The binder covers a patch on pyridoxamine 5'-phosphate oxidase from Planctomycetota made up of a short helix, nearby strand residues and several polar loops. It is a 63-residue minibinder with three helices.

Target sequence: MNTQKKLIELIHDFDNAMLVTKTDDGGLDARPMAIAEATDDGQLWFVTSRNSGKIAELMLDRDVAVTLQASNKFVTLSGQCRVIDDAAKLDQLWKEAWKVWFPEGKNDPNITLLRVEPDHGEYWDNSGFTGIKYLLRAGKAYVQGERAETDEKINASVSL

Starting binder: NEDEEDEKRLLKLFNIKQLEQAARQARRAMERSKDGAYRKRAVFAYAAARQQIREKKEALSQQ

This is the structural model for those sequences.
Amino acid sequence: MNTQKKLIELIHDFDNAMLVTKTDDGGLDARPMAIAEATDDGQLWFVTSRNSGKIAELMLDRDVAVTLQASNKFVTLSGQCRVIDDAAKLDQLWKEAWKVWFPEGKNDPNITLLRVEPDHGEYWDNSGFTGIKYLLRAGKAYVQGERAETDEKINASVSL
Amino acid sequence: NEDEEDEKRLLKLFNIKQLEQAARQARRAMERSKDGAYRKRAVFAYAAARQQIREKKEALSQQ
């Protein structure tokens, strides 16, 4: 089982993420963000505003967590986030639906990009065929009075 | 270093209000940190943001 490939494939199933940043007082902040792109090598791109306090937080501390959640699938990622100024990349990523946040479109001077480069992740996947296999193992363990075993198709930690 | 040069370049894109926010956050970070790399980044970020504020205010006064 190639758990790195599975992690990267699972990330593509999500439209939104919670981005967790460190604050200047030693705490954590989190907010939902639309995923602009998830690349085949595991990077995540986001579009955001320089008006947000998280931009300064990221310049002080690039360490972030990202969480992705659906009914049967969960992913957590940790790594580094960089603030990127790249007009060509923004043009590639831009979606007209984002005018709700940037009414002037992709030329809004406050737009900036975030690129998350995960170095570690973990997934939980009980969907599809993998979920069927887990339910069968759980049923067997329950009858035997034991804890259900998991495998890397259901849950794994990945170094990137 | 290269990270510091990247931060200076990014700060040039900020307007004065954004720079003032960044400076306040950097100042609080300096107060929280004891020593080490985090405090060094905070000191640099504060100084870089303050310098950009001065330069942008000077540019406005030349109008």
């Amino acid at each position: 089982m190639n758990t790195q490939k599975k992690l990267i494939e699972l990330i593509h199933d999500f439209d939104n993420a919670m981005l967790v940043t460190k604050t200047d007082d030693g705490g954590l902040d989190a907010r939902p963000m639309a995923i602009a792109e998830a690349t085949d090598d595991g990077q995540l791109w986001f579009v955001t505003s320089r008006n947000s306090g998280k931009i300064a937080e990221l310049m002080l501390d690039r360490d972030v967590a990202v969480t992705l959640q659906a009914s049967n699938k969960f992913v957590t990622l940790s790594g580094q986030c960089r603030v990127i100024d790249d007009a060509a990349k923004l043009d590639q990523l831009w979606k007209e639906a984002w005018k709700v946040w940037f009414p002037e479109g992709k030329n809004d001077p406050n737009i900036t990009l975030l690129r998350v480069e995960p170095d570690h992740g973990e997934y939980w996947d009980n969907s599809g065929f993998t979920g069927i296999k887990y339910l069968l193992r759980a049923g067997k363990a329950y009858v035997q009075g034991e804890r259900a075993e998991t495998d890397e198709k259901i849950n794994a930690s990945v170094s990137l | 270093n290269e990270d510091e040069e990247d931060e200076k370049r990014l700060l040039k894109l900020f307007n004065i209000k954004q720079l003032e926010q960044a400076a306040r956050q950097a100042r609080r970070a300096m107060e929280r940190s004891k020593d080490g790399a985090y405090r060094k980044r905070a000191v640099f970020a504060y100084a870089a943001a303050r310098q950009q504020i001065r330069e942008k205010k000077e540019a406005l006064s030349q109008q």

All structures and effects on binding described here come from computation, and none has been measured. Each variant carries one binder mutation and is compared with the reference, the best design up to that point.

What does L13W, in the binder's first helix, do to the starting design?

Prediction: It is expected to reduce affinity sharply. Leu13 rests against target Arg50 and Asp85, whereas the tryptophan variant cannot be placed reliably on the target. The large indole may not fit there.

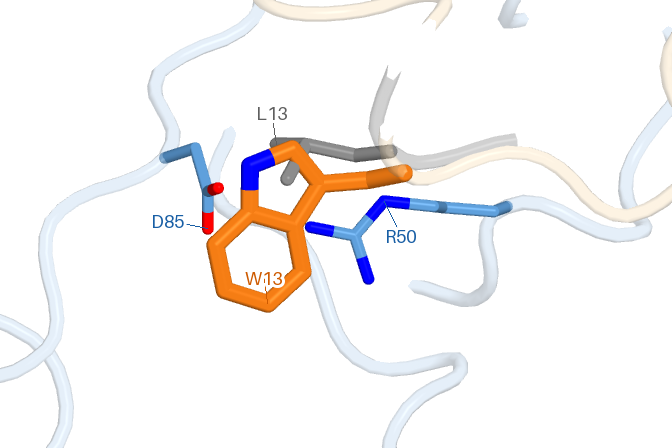
L13W is shown with the old side chain in gray, the new one in orange, and target Arg50 and Asp85 in blue. Each close-up shows one of several predicted models, with close polar atoms joined by dashes; a bond that most other predictions lack is treated as absent in the text.

How does F14M fare in the loop after that helix?

Prediction: Reduced affinity is expected. Phe14 lies against target Arg50, Ile55 and Met59, and with methionine the binding arrangement becomes uncertain. A flexible chain may be a poor substitute for the flat ring.

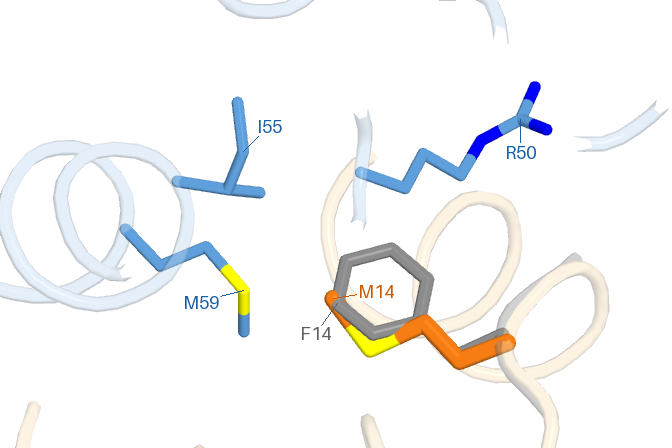
F14M appears with target Arg50, Ile55 and Met59.

What follows from Q21G in the second helix?

Prediction: Affinity is expected to fall. Gln21 only grazes target Asn51, Ser52 and Gly53, yet the variant yields no dependable complex. Glycine's flexibility may destabilize the helix.

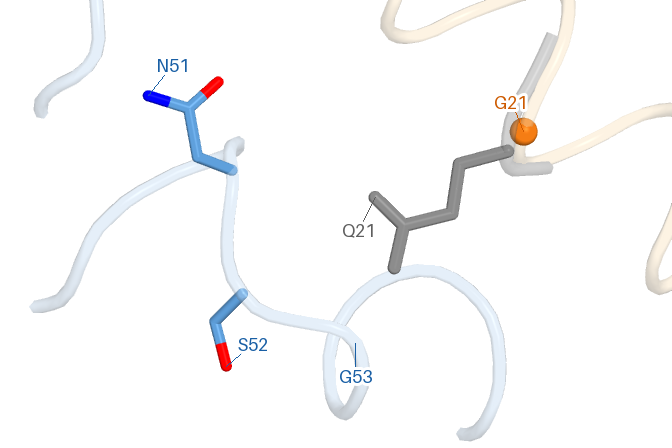
Q21G is drawn beside target Asn51, Ser52 and Gly53.

How does A22I, one position along, compare?

Prediction: It is expected to enhance affinity greatly, and the variant becomes the reference. Ala22 scarcely reaches target Ala56, while isoleucine packs against both Ala56 and Met59, probably filling a nonpolar gap. Hydrogen bonds also appear from the binder's Leu13 backbone to target Arg50, and from binder Gln21 to the target's Asn51 backbone.

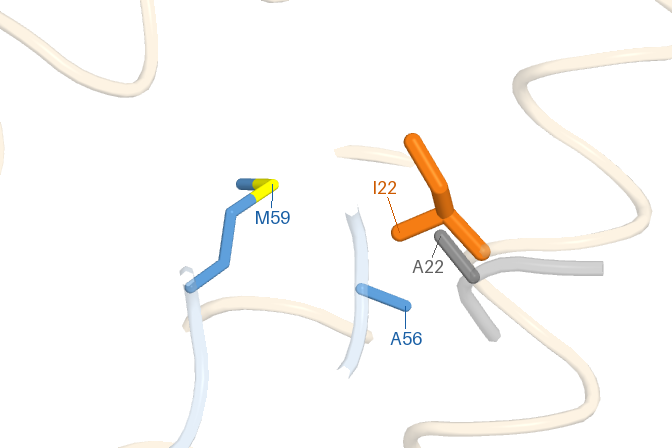
A22I is shown with target Ala56 and Met59.

What is the effect of A45L in the third helix?

Prediction: Enhanced affinity is expected, so Leu45 joins Ile22 in the reference. Alanine only brushes target Leu60, but leucine meets both Met59 and Leu60, plausibly burying more hydrophobic surface. Binder Leu10 and Ala29 gain contact with target Met59 and Leu60, respectively, while binder Glu7 leaves Met59.

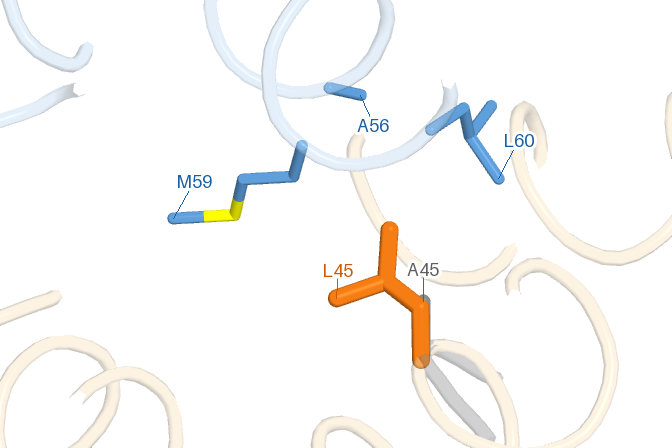
A45L appears with target Ala56, Met59 and Leu60.

Does D6E in the first helix matter?

Prediction: Affinity is expected to stay about the same, and the reference stands. Asp6 has no stable target partner, and the longer glutamate merely skims target Arg82. Binder Phe14 gains contact with target Met59 without evident benefit.

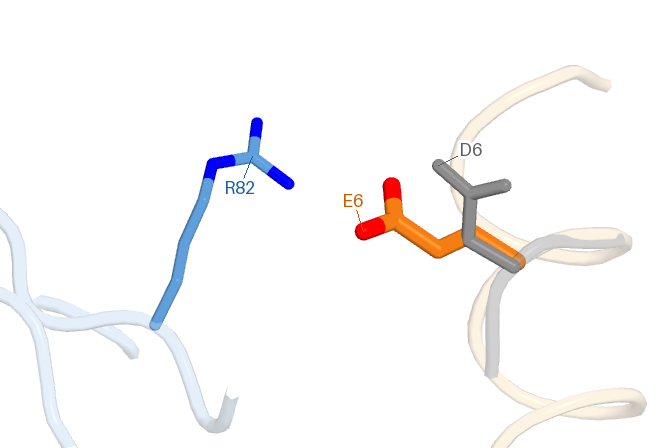
D6E is drawn with target Arg82.

What happens with Q18H in the second helix?

Prediction: A large reduction in affinity is expected. Like glutamine, histidine packs against target Arg50 and Asn51 and hydrogen-bonds to Asn51 and Asn110. Binder Arg32 even gains a salt bridge to target Asp24, so the contacts do not explain the loss.

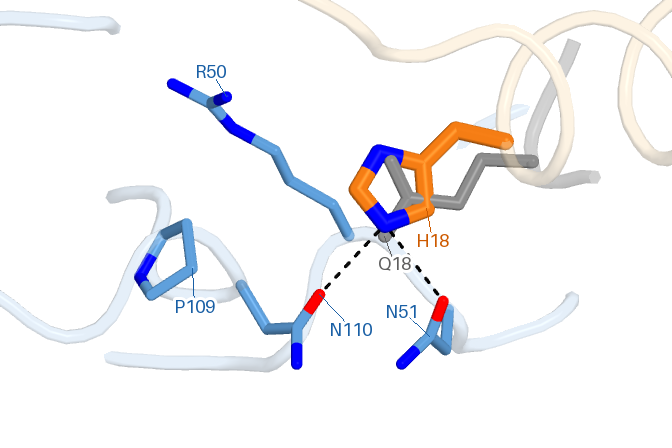
Q18H is shown among target Arg50, Asn51, Pro109 and Asn110.

How does Q18D fare at the same position?

Prediction: It is expected to reduce affinity. Aspartate still touches target Asn51 but gives up glutamine's hydrogen bonds and its contact with Arg50, perhaps because it is shorter and lacks an amide donor. Binder Gln21 also loses its bond to the target backbone.

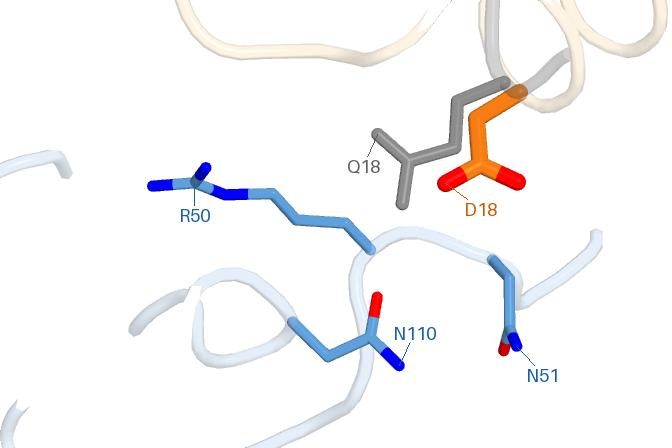
Q18D appears with target Arg50, Asn51 and Asn110.

What does R28H do farther along the second helix?

Prediction: Little change in affinity is expected, and Arg28 stays. Its salt bridge to target Asp24 gives way to histidine packing on the same residue, suggesting that the charge pair is dispensable.

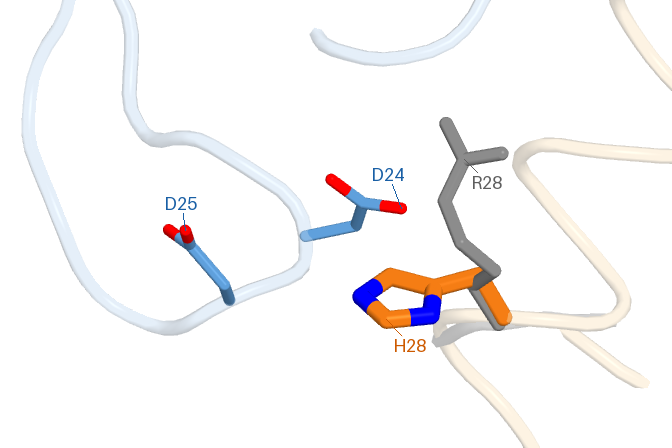
R28H is drawn beside target Asp24 and Asp25.

How does Q18N, with its shorter amide, compare?

Prediction: Lower affinity is expected. Asparagine keeps the hydrogen bonds to target Asn51 and Asn110 and the contact with Arg50, but no longer packs against Asn51. Glutamine's particular reach and shape may matter beyond the bonds it forms.

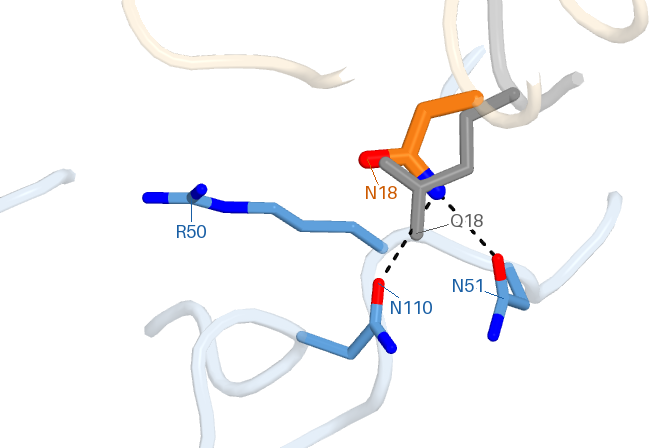
Q18N is shown with target Arg50, Asn51 and Asn110.

What comes of L13I in the first helix?

Prediction: Expected affinity is essentially unchanged, so Leu13 remains. Isoleucine preserves the backbone hydrogen bond to target Arg50 and the packing on Arg50 and Asp85, consistent with a site suited to this size. Elsewhere, binder Phe14 meets target Met59, while binder Asp3 and Glu7 lose salt bridges to target Arg82 and Arg62, respectively.

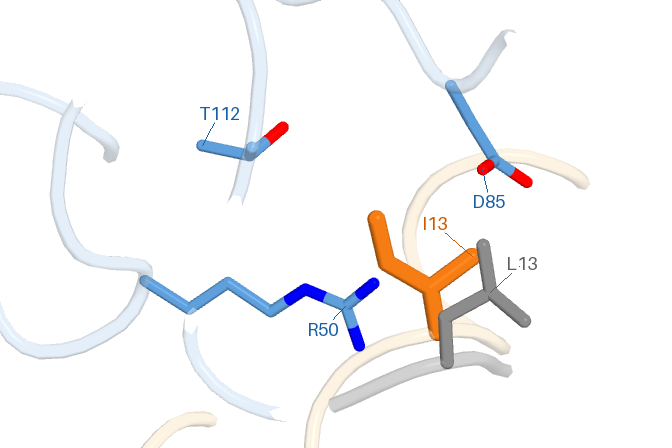
L13I appears with target Arg50, Asp85 and Thr112.

What does F14S do in the binder's loop?

Prediction: This mutation is expected to reduce affinity. Phenylalanine covers target Arg50 and Ile55, whereas small, polar serine hardly reaches Arg50. The hydrogen bonds from binder Leu13 and Gln21 to the target also vanish, so the ring may help seat its neighbors.

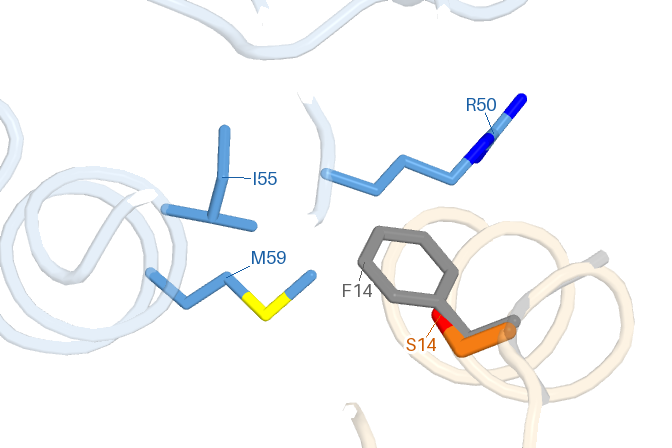
F14S is drawn with target Arg50, Ile55 and Met59.

How does E7L in the first helix fare?

Prediction: It is expected to enhance affinity and is carried into the reference. Glutamate's salt bridge to target Arg62 is exchanged for leucine packing on target Met59, which binder Phe14 now touches too. The nonpolar contact apparently outweighs losing both that bridge and the one from binder Asp3 to target Arg82.

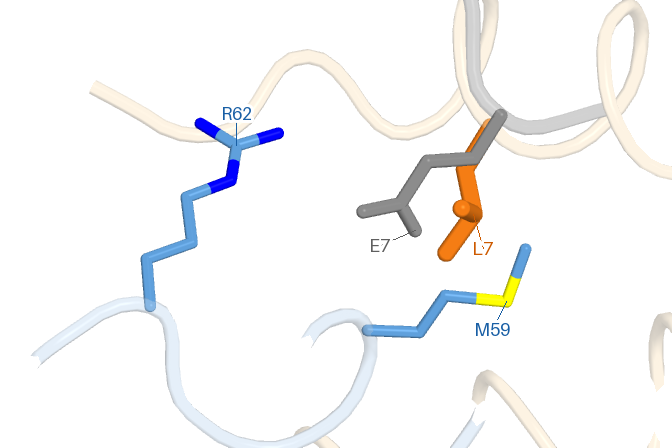
E7L is shown beside target Met59 and Arg62.

What is the effect of Q21R in the second helix?

Prediction: No appreciable shift in affinity is expected, and Gln21 is kept. Either side chain hydrogen-bonds to the backbone of target Asn51, so the added charge seems to offer little. Binder Ile22 also picks up contact with target Met59.

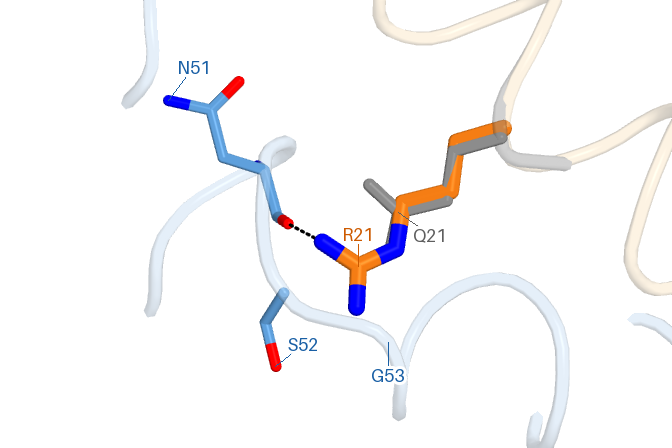
Q21R appears with target Asn51, Ser52 and Gly53.

What follows from L11W in the first helix?

Prediction: Affinity is expected to drop steeply. Leu11 sits against target Met59, but tryptophan finds no lasting contact. Binder Leu10 also loses Met59, although binder Leu13 gains packing on target Arg50. The bulky ring probably disturbs the fit around the methionine.

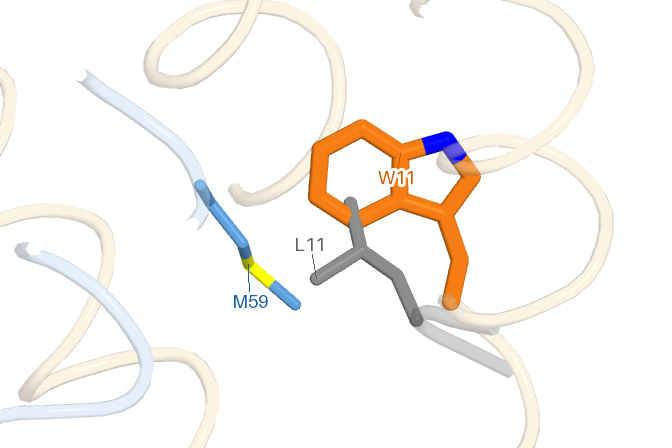
L11W is drawn with target Met59.

How does L7M compare with the reference?

Prediction: It is expected to reduce affinity. Leu7 packs against target Met59, while its replacement makes only glancing contact. Leucine's branched shape may count as well as its hydrophobicity.

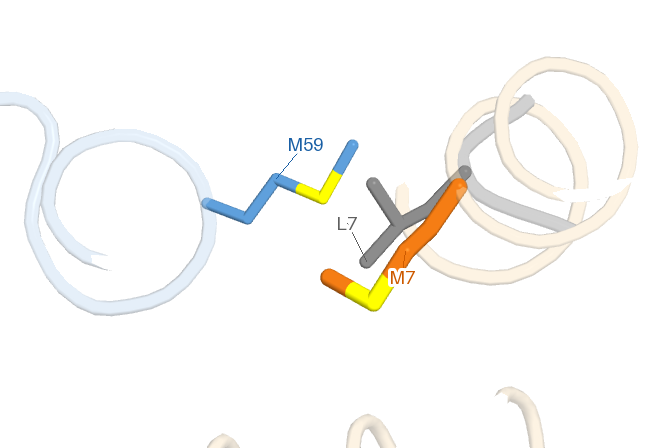
L7M is shown with target Met59.

What does L10I do, one helical turn away?

Prediction: Affinity is expected to hold roughly steady, leaving Leu10 in place. Packing shifts from target Met59 and Val83 to Val83 and Asp85, and binder Asp3 regains its salt bridge to target Arg82. These changes may offset one another.

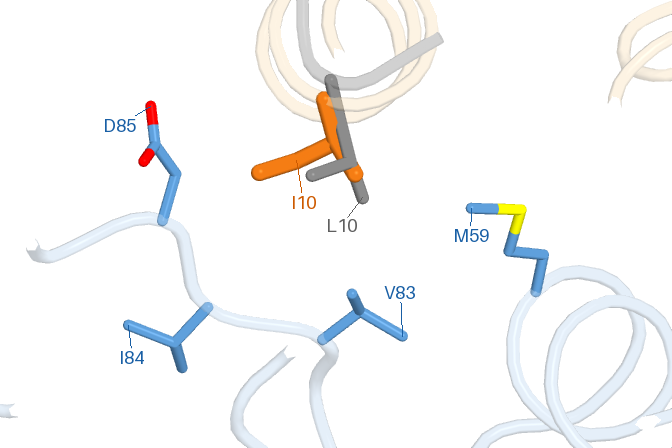
L10I appears with target Met59, Val83, Ile84 and Asp85.

What happens with E2W near the binder's amino terminus?

Prediction: Reduced affinity is expected. Glu2 has no persistent target contact, and tryptophan only brushes target Met59 and Arg62. Farther away, binder Ala29 and Arg41 stop packing on target Leu60, Arg41 moves its hydrogen bond from the backbone of target Met59 to that of Leu60, and binder Ile22 gains Met59. Poorer coverage of Leu60 may contribute to the loss.

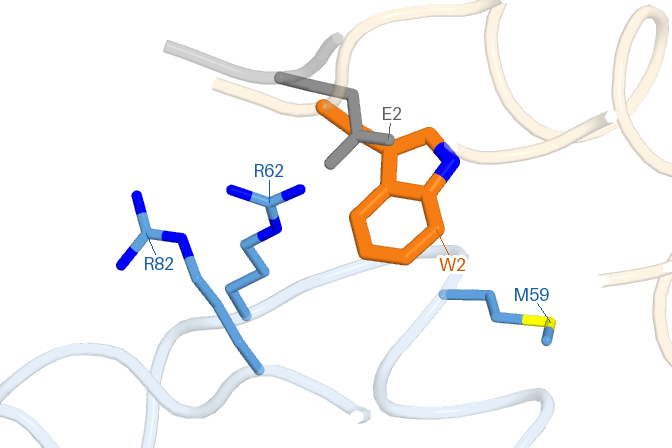
E2W is drawn with target Met59, Arg62 and Arg82.

The best design overall combines E7L, A22I and A45L. Its interface is modelled with confidence, and its predicted affinity is far higher than that of the start.

Final binder: NEDEEDLKRLLKLFNIKQLEQIARQARRAMERSKDGAYRKRAVFLYAAARQQIREKKEALSQQ

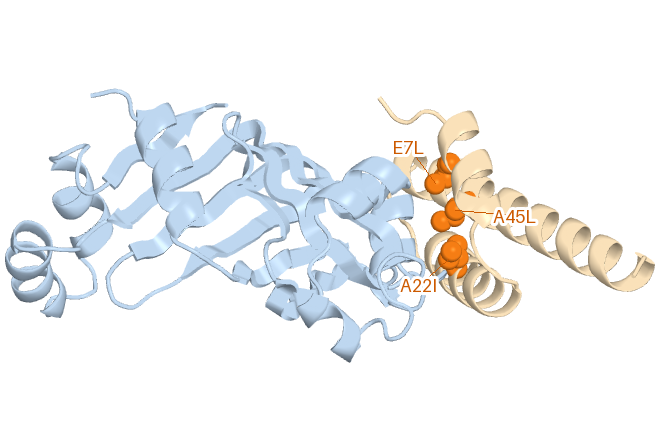
The final complex shows the target in pale blue and the binder in pale orange, with side chains that differ from the start as orange spheres.

The predictions favor a binder that covers target Ala56, Met59 and Leu60 with branched, nonpolar side chains: leucine at binder positions 7, 11 and 45, and isoleucine at 22. Beside this patch, they favor binder Phe14 against target Arg50 and Ile55, and binder Gln18 hydrogen-bonded to target Asn51 and Asn110. There is more latitude at binder positions 10 and 13 (leucine or isoleucine), 21 (glutamine or arginine), 28 (arginine or histidine) and 6 (either acid). The predictions argue against tryptophan at 2, 11 or 13, methionine at 7 or 14, serine at 14, glycine at 21, and histidine, aspartate or asparagine at 18.